# Designing a minibinder for a Claviceps cyanovirin-N domain protein

The target is a cyanovirin-N domain-containing protein from Claviceps.

Target sequence: MHALSLLALLLPFVAADKHRQCDCMSWTQKSGWIHNPDLTHWVCHVYYKEVHYQSRFDKDTGRCVVDGDWKIKGQDWEDACVREGQAGYLLLDDQGNHADLKSYKVDAATGDCKY

Starting binder: NRLEEFIEELRLLLESFLDKVALLKKAAEELERAKNSGKKAKYSRKEIEEAFEEVVKNFIEEVAKLIKKYQ

Backbone model:
Amino acid sequence: MHALSLLALLLPFVAADKHRQCDCMSWTQKSGWIHNPDLTHWVCHVYYKEVHYQSRFDKDTGRCVVDGDWKIKGQDWEDACVREGQAGYLLLDDQGNHADLKSYKVDAATGDCKY
Amino acid sequence: NRLEEFIEELRLLLESFLDKVALLKKAAEELERAKNSGKKAKYSRKEIEEAFEEVVKNFIEEVAKLIKKYQ
Repeated sequence: MHALSLLALLLPFVAADKHRQCDCMSWTQKSGWIHNPDLTHWVCHVYYKEVHYQSRFDKDTGRCVVDGDWKIKGQDWEDACVREGQAGYLLLDDQGNHADLKSYKVDAATGDCKY
Repeated sequence: NRLEEFIEELRLLLESFLDKVALLKKAAEELERAKNSGKKAKYSRKEIEEAFEEVVKNFIEEVAKLIKKYQ
């Protein structure tokens, strides 16, 4: 009896729809659907810098990674990929400064998240 | 409700625009420091101004699309 009660207490901790890593995929007629590390870097920079101080862009994987107990809400991430990709984004260097001044755009985007 | 959704989307567009302006402002500050120290800047004033104009144009286009979406 108490073993089933302990399992019930654990269920809320297991059921969370948590994403700890995300990237943006983008589409143009020339490229088709691709993973877009430059857009991902921009979204990671603007989306999380004011809300989640514990995010970073991982240049080796091309993903935005959050630390500690933080999580990325997948719908918010996808919406940011679309908004920023269609509105135009800037390229960033490894220190979060501009890498060039050109605005880049995509025609469509989506989020791709995992634990 | 549609008004609250419009305001939230506009806020996100504005915040994104301001982030781009902040990066372009850093480029302008780097130019001024280079001039004051006699060093060569990474970007010219003209390049920075053209980049700002493009960022403003893109923002205006996105706001116009957002207004049409909620008409």

Every structure and binding effect described here is a computer prediction, not a measurement.

## The binder's first helix

The binder's Ser16 hydrogen-bonds to target Glu84. What is your best estimate: does p.Ser16Arg strengthen, weaken or preserve binding?

Result: It weakens binding greatly, by this estimate, and the starting binder remains the working design. Arginine reaches target Val46, Tyr47 and Glu84 and hydrogen-bonds to the Val46 backbone, while binder Leu23 picks up target Leu92. Serine's bond to Glu84 is gone, however, and the long side chain probably crowds a spot suited to a small one.

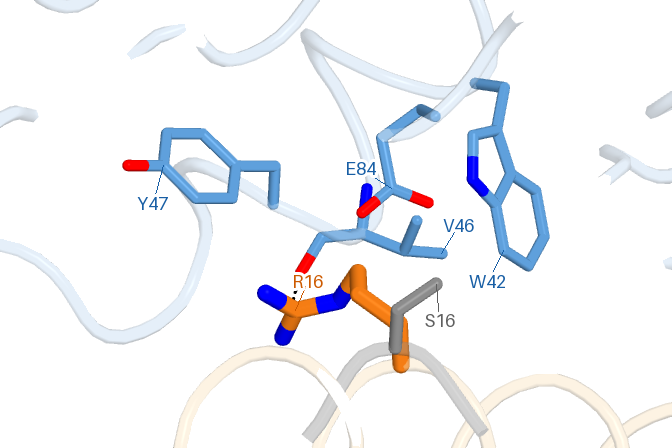
Close-up of p.Ser16Arg with target Trp42, Val46, Tyr47 and Glu84, showing the old side chain in gray, the new one in orange and target residues in blue. Only one of the repeated predictions is pictured each time, with dashes for its possible hydrogen bonds; some don't hold up in repeat predictions, and the text doesn't count them.

One turn along, binder Asp19 lies against target Trp42 and Val46 and forms a salt bridge with Lys49. What is p.Asp19Met likely to do to binding?

Result: Likely enhance it, and this variant becomes the working design. Methionine gives up the salt bridge but covers Trp42, His45 and Val46, and binder Glu15 now meets target Tyr47. This largely nonpolar patch probably prefers a flexible hydrocarbon-rich side chain to a carboxylate, which is costly to strip of water.

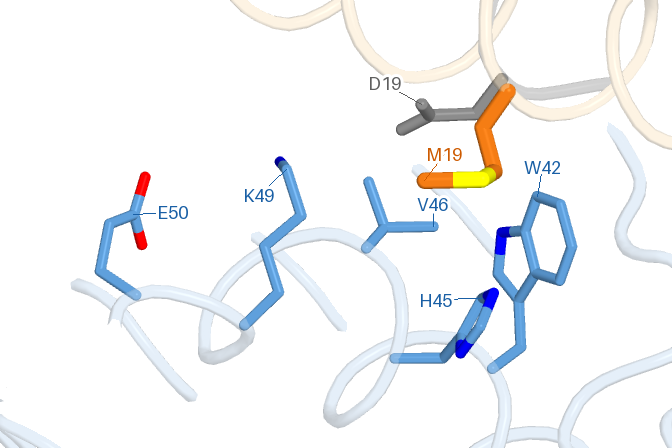
Close-up of p.Asp19Met with target Trp42, His45, Val46 and Lys49.

## The binder's loop and second helix

Lys42, in the binder's loop, only grazes target His98 and Ala99. Does p.Lys42Arg raise, lower or preserve binding?

Result: It preserves predicted binding, and the working design keeps lysine. Arginine brushes the same residues just as lightly, so one long, positive side chain seems as good as the other here.

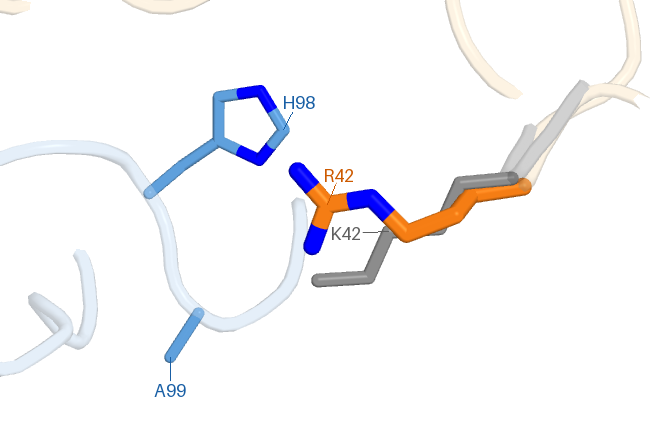
Close-up of p.Lys42Arg with target His98 and Ala99.

Next door, binder Tyr43 rests on target His98 and Leu101 and hydrogen-bonds to the Ala99 backbone. Is p.Tyr43Leu bad news for binding?

Result: Neither good nor bad, in the prediction, so tyrosine stays. Leucine holds on to Leu101 but loses His98 and the hydrogen bond, and binder Ala27 also parts from His98. Those interactions apparently contribute less than their appearance suggests.

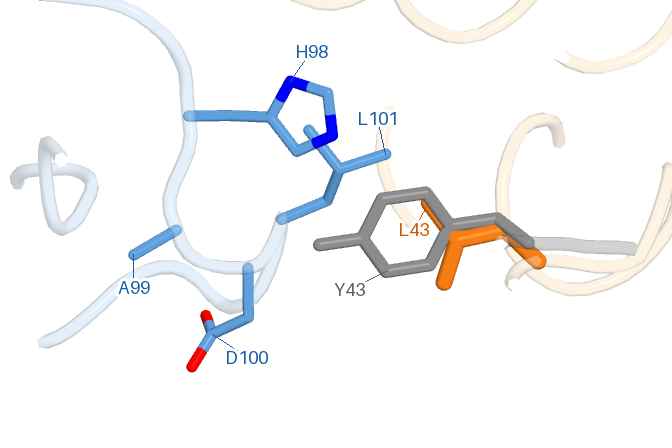
Close-up of p.Tyr43Leu with target His98, Ala99, Asp100 and Leu101.

In the binder's second helix, Ala51 also touches target Leu101. Is p.Ala51Ile harmful or helpful?

Result: Harmful to predicted binding, and alanine is retained. Isoleucine extends the contact to target Lys102 and Ser103, but touching more does not mean fitting better. Its branched bulk may press on this target loop, and it favors a helix less than alanine does.

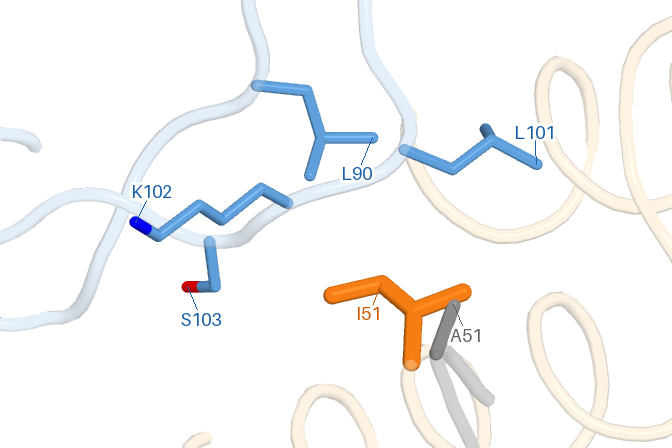
Close-up of p.Ala51Ile with target Leu90, Leu101, Lys102 and Ser103.

Farther along, binder Glu62 leans on target Ala87. Would you estimate that p.Glu62Leu strengthens, weakens or preserves binding?

Result: It weakens binding sharply, by this estimate, and is set aside. Leucine still meets Ala87, but elsewhere binder Leu24 loses target Leu101, binder Glu54 loses target Ser103, and binder Lys57 moves away from the like charge of target Lys105. Perhaps the forked side chain seats the helix differently, though the contacts do not account for so large a drop.

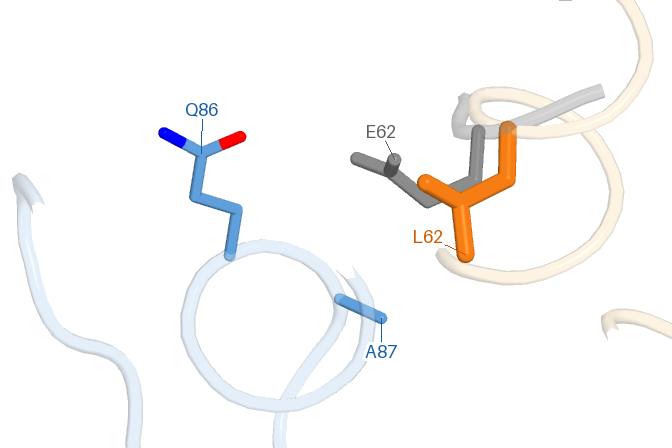
Close-up of p.Glu62Leu with target Gln86 and Ala87.

## Around the target's Tyr47

Return to binder Ser16 and its hydrogen bond with target Glu84. What is p.Ser16Trp likely to do?

Result: Likely diminish binding a great deal, so serine stays. Tryptophan touches target Trp42, Val43, Val46, Tyr47, Ala80, Arg83 and Glu84, and binder Lys20 gains a salt bridge to Glu84. Yet serine's hydrogen bond disappears, and binder Leu12 and Glu15 both lose hold of Tyr47. As with arginine, size is the probable trouble: the ring may wedge the helix away from the target.

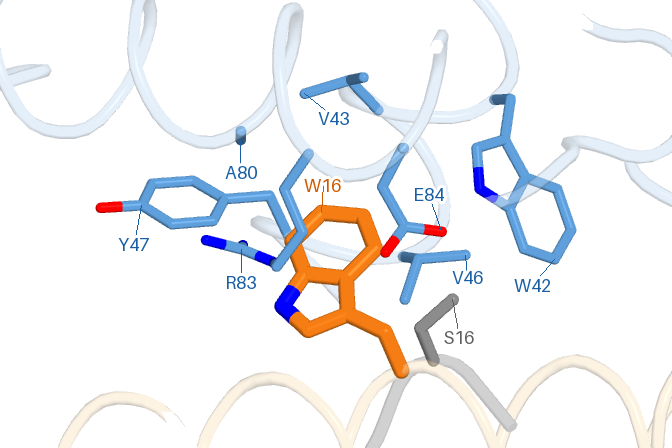
Close-up of p.Ser16Trp with target Trp42, Val43, Val46, Tyr47, Ala80, Arg83 and Glu84.

In the working design, binder Glu15 lies against target Tyr47 and pairs with the positive charge of Lys49. Does p.Glu15Ile raise, lower or preserve binding?

Result: It preserves computed binding and is not adopted. Isoleucine forms no salt bridge and only skims Val46 and Tyr47. The charge pair is probably worth little, as is common where water competes for both partners.

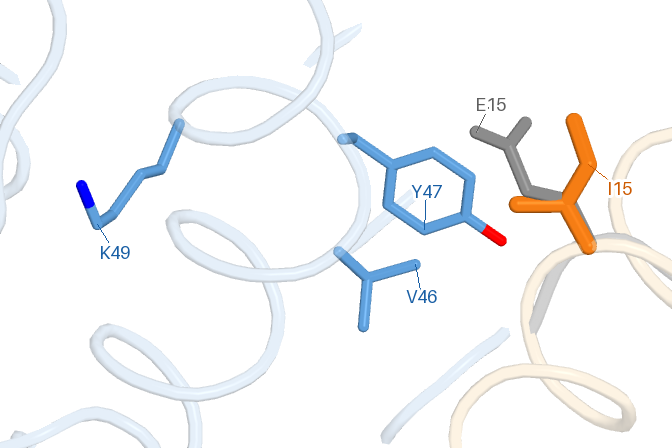
Close-up of p.Glu15Ile with target Val46, Tyr47 and Lys49.

Binder Leu12 sits against target Tyr47 and Arg83, and its backbone hydrogen-bonds to Tyr47. Is p.Leu12Lys bad news?

Result: No, neither good nor bad for predicted binding, and leucine remains. Lysine keeps these interactions despite bringing a positive charge near Arg83. Its hydrocarbon stem can presumably stand in for leucine, and the backbone bond needs no particular side chain.

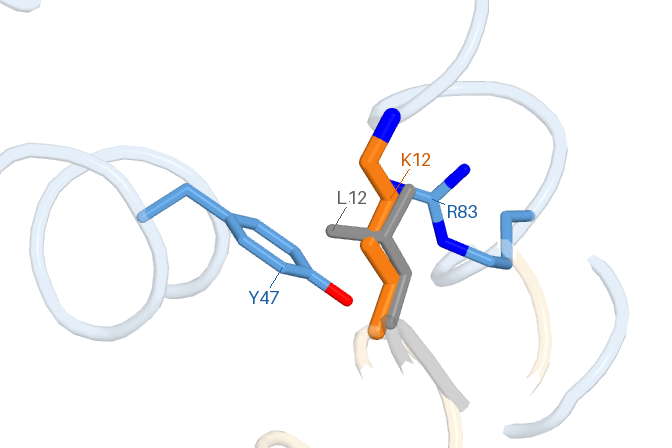
Close-up of p.Leu12Lys with target Tyr47 and Arg83.

## Facing the target's Lys105

Binder Glu61 forms a salt bridge with target Lys105. Is p.Glu61Leu harmful or helpful?

Result: Neither, according to the model, so the working design is unchanged. Leucine finds no lasting partner on the target, and binder Lys57 no longer sits near Lys105. The salt bridge may be weak, or reduced repulsion between the lysines may offset its loss.

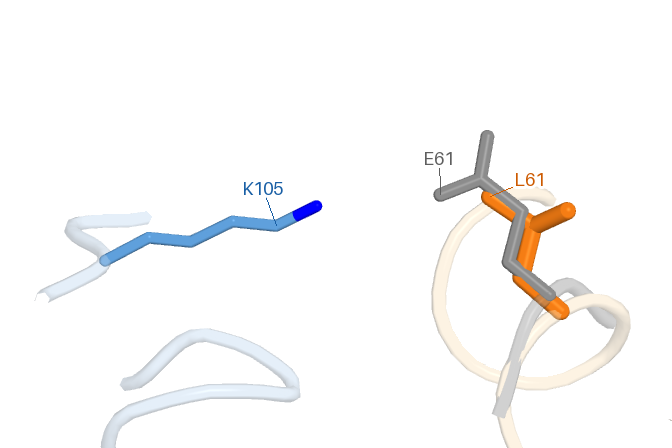
Close-up of p.Glu61Leu with target Lys105.

## Between the target's Trp42 and Leu90

Binder Lys20 stretches across target Trp42 and Leu90 and hydrogen-bonds to the Gly88 backbone. What is your estimate for p.Lys20Val: stronger, weaker or unchanged binding?

Result: Far weaker, by this estimate, and lysine stays. The model cannot place this variant on the target with confidence, so there are no new contacts to interpret. Valine is probably too short to replace lysine's stem, and its side chain cannot donate a hydrogen bond.

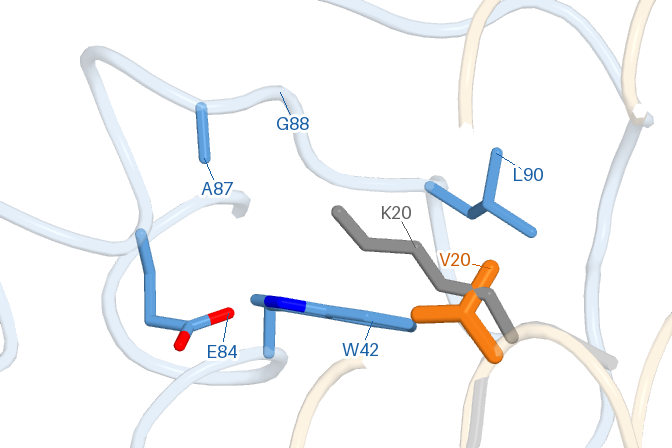
Close-up of p.Lys20Val with target Trp42, Glu84, Ala87, Gly88 and Leu90.

Alanine suits a helix better than valine does. With the same contacts to Trp42, Leu90 and Gly88 at stake, what is p.Lys20Ala likely to do?

Result: Likely diminish binding, again severely, and it is discarded. Alanine hardly reaches Trp42 or Leu90 and makes no bond to Gly88. Helix preference therefore seems an insufficient explanation for valine's result, since both replacements lack lysine's reach and polar tip.

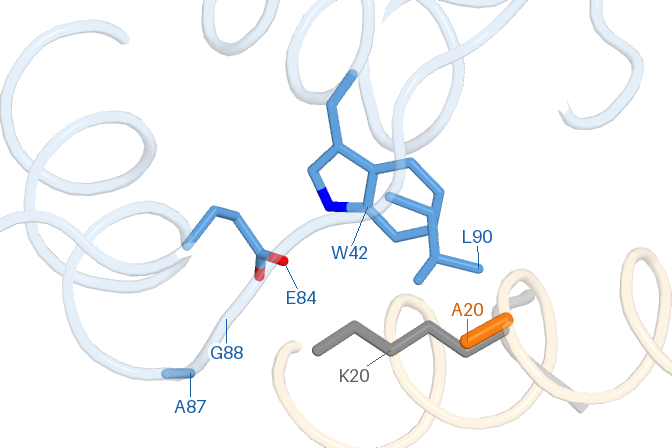
Close-up of p.Lys20Ala with target Trp42, Glu84, Ala87, Gly88 and Leu90.

## Along the target's His98 loop

Binder Tyr43 still contacts target His98 and Leu101 and bonds to the Ala99 backbone. Does p.Tyr43Ile raise, lower or preserve binding?

Result: It preserves predicted binding, and tyrosine is kept. Isoleucine retains His98 and gives up Leu101, the reverse of leucine. The hydrogen bond and binder Ala27's contact with His98 are again lost, suggesting that neither is essential.

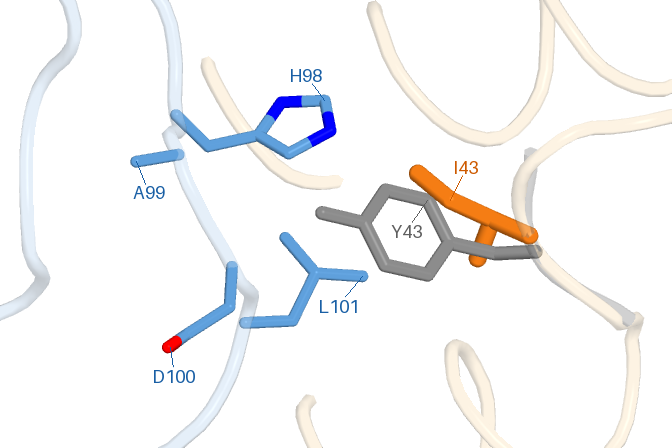
Close-up of p.Tyr43Ile with target His98, Ala99, Asp100 and Leu101.

## Beside the target's Ala87 and Gly88

Consider again binder Glu62, which rests against target Ala87. Is p.Glu62Met bad news for binding?

Result: No, it is good news in the prediction, and this variant becomes the working design, joining Met19. Methionine touches both Gln86 and Ala87. Binder Leu24 loses target Leu101 and binder Lys57 leaves target Lys105, but leucine caused those changes too, so they cannot explain the difference. Shape may matter: methionine has a slender stem like glutamate's and adds nonpolar surface without leucine's fork.

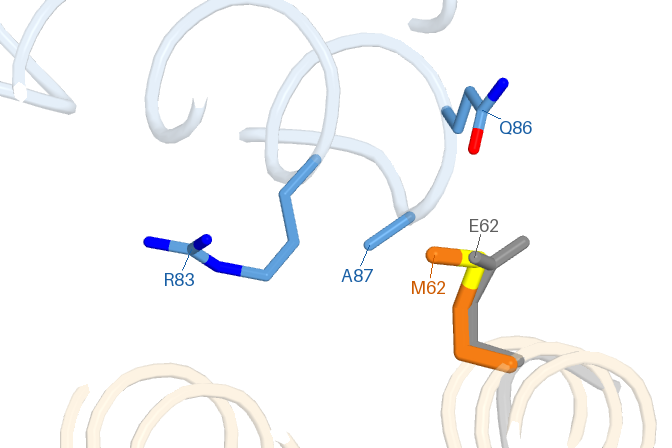
Close-up of p.Glu62Met with target Arg83, Gln86 and Ala87.

Binder Lys20 continues to span target Trp42 and Leu90 and bond to the Gly88 backbone. Is p.Lys20Arg, which keeps the positive charge, harmful or helpful?

Result: Harmful to predicted binding, so lysine remains. Arginine keeps those contacts and adds both a salt bridge to target Glu84 and a hydrogen bond to its backbone. Binder Met19 gains target Tyr47, and binder Glu54 bonds to the target's Ser103 backbone. However, binder Leu12 and Glu15 release Tyr47, and binder Lys57 returns toward target Lys105. The broader tip may shift the binder enough to outweigh the gains.

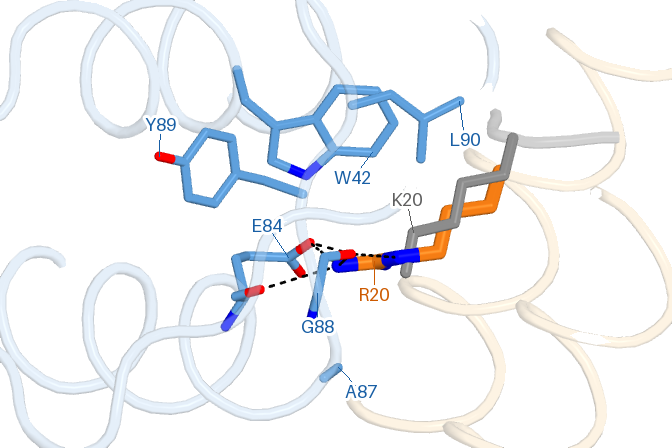
Close-up of p.Lys20Arg with target Trp42, Glu84, Ala87, Gly88, Tyr89 and Leu90.

## The edges of the interface

Binder Leu14 has no persistent contact with the target. Would you expect p.Leu14Gln to strengthen, weaken or preserve binding?

Result: It preserves binding, by this estimate, and is not carried forward. Glutamine also stays clear of the target, which probably explains the tolerance. Binder Leu24 regains target Leu101, with no evident benefit.

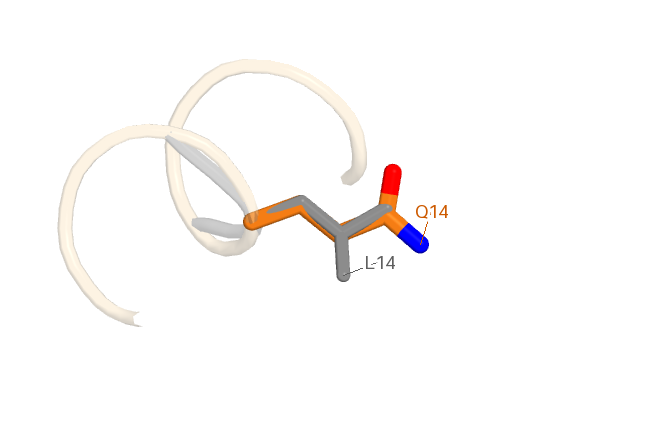
Close-up of p.Leu14Gln, with no target residue near enough to be drawn.

Binder Glu61 still has its salt bridge to target Lys105. What is p.Glu61Trp likely to do to binding?

Result: Likely nothing, and glutamate stays. Tryptophan loses the bridge and only brushes target Gln86, while binder Lys65 gains a hydrogen bond to Gln86. Together with the leucine variant, this suggests a roomy position whose charge is dispensable.

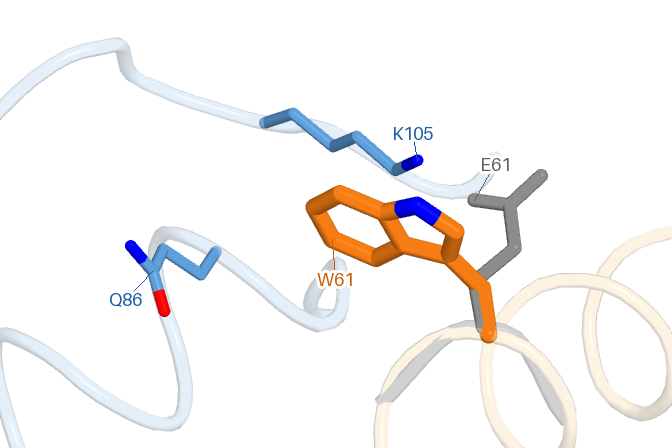
Close-up of p.Glu61Trp with target Gln86 and Lys105.

## The whole complex

The best design is p.Asp19Met + p.Glu62Met. It is predicted to bind far better than the starting binder, and its interface is modelled with confidence.

Final binder: NRLEEFIEELRLLLESFLMKVALLKKAAEELERAKNSGKKAKYSRKEIEEAFEEVVKNFIEMVAKLIKKYQ

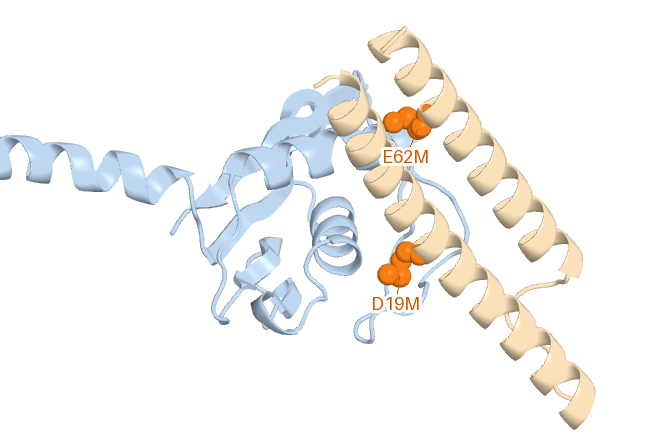
The final complex, with the target in pale blue, the binder in pale orange and the side chains that differ from the start as orange spheres.

## What this target wants

The predictions favor a binder whose first helix fits closely against target Trp42, Val46, Tyr47, Glu84 and Leu90. At binder position 16 they favor a small serine that bonds to Glu84. At 19 they favor methionine over the nonpolar Trp42 and Val46 patch, and at 20 a lysine that crosses Trp42 and Leu90 to reach the Gly88 backbone. In the second helix, they prefer a small alanine at 51 against target Leu101 and a flexible methionine at 62 against Gln86 and Ala87.

Binder positions 12, 14, 15, 42, 43 and 61 tolerate the replacements tried, and the salt bridges to target Lys49 and Lys105 appear expendable. The predictions argue against bulk at 16, short side chains or arginine at 20, isoleucine at 51 and leucine at 62. At this interface, they favor a side chain that fits the available space over one that merely touches more of the target.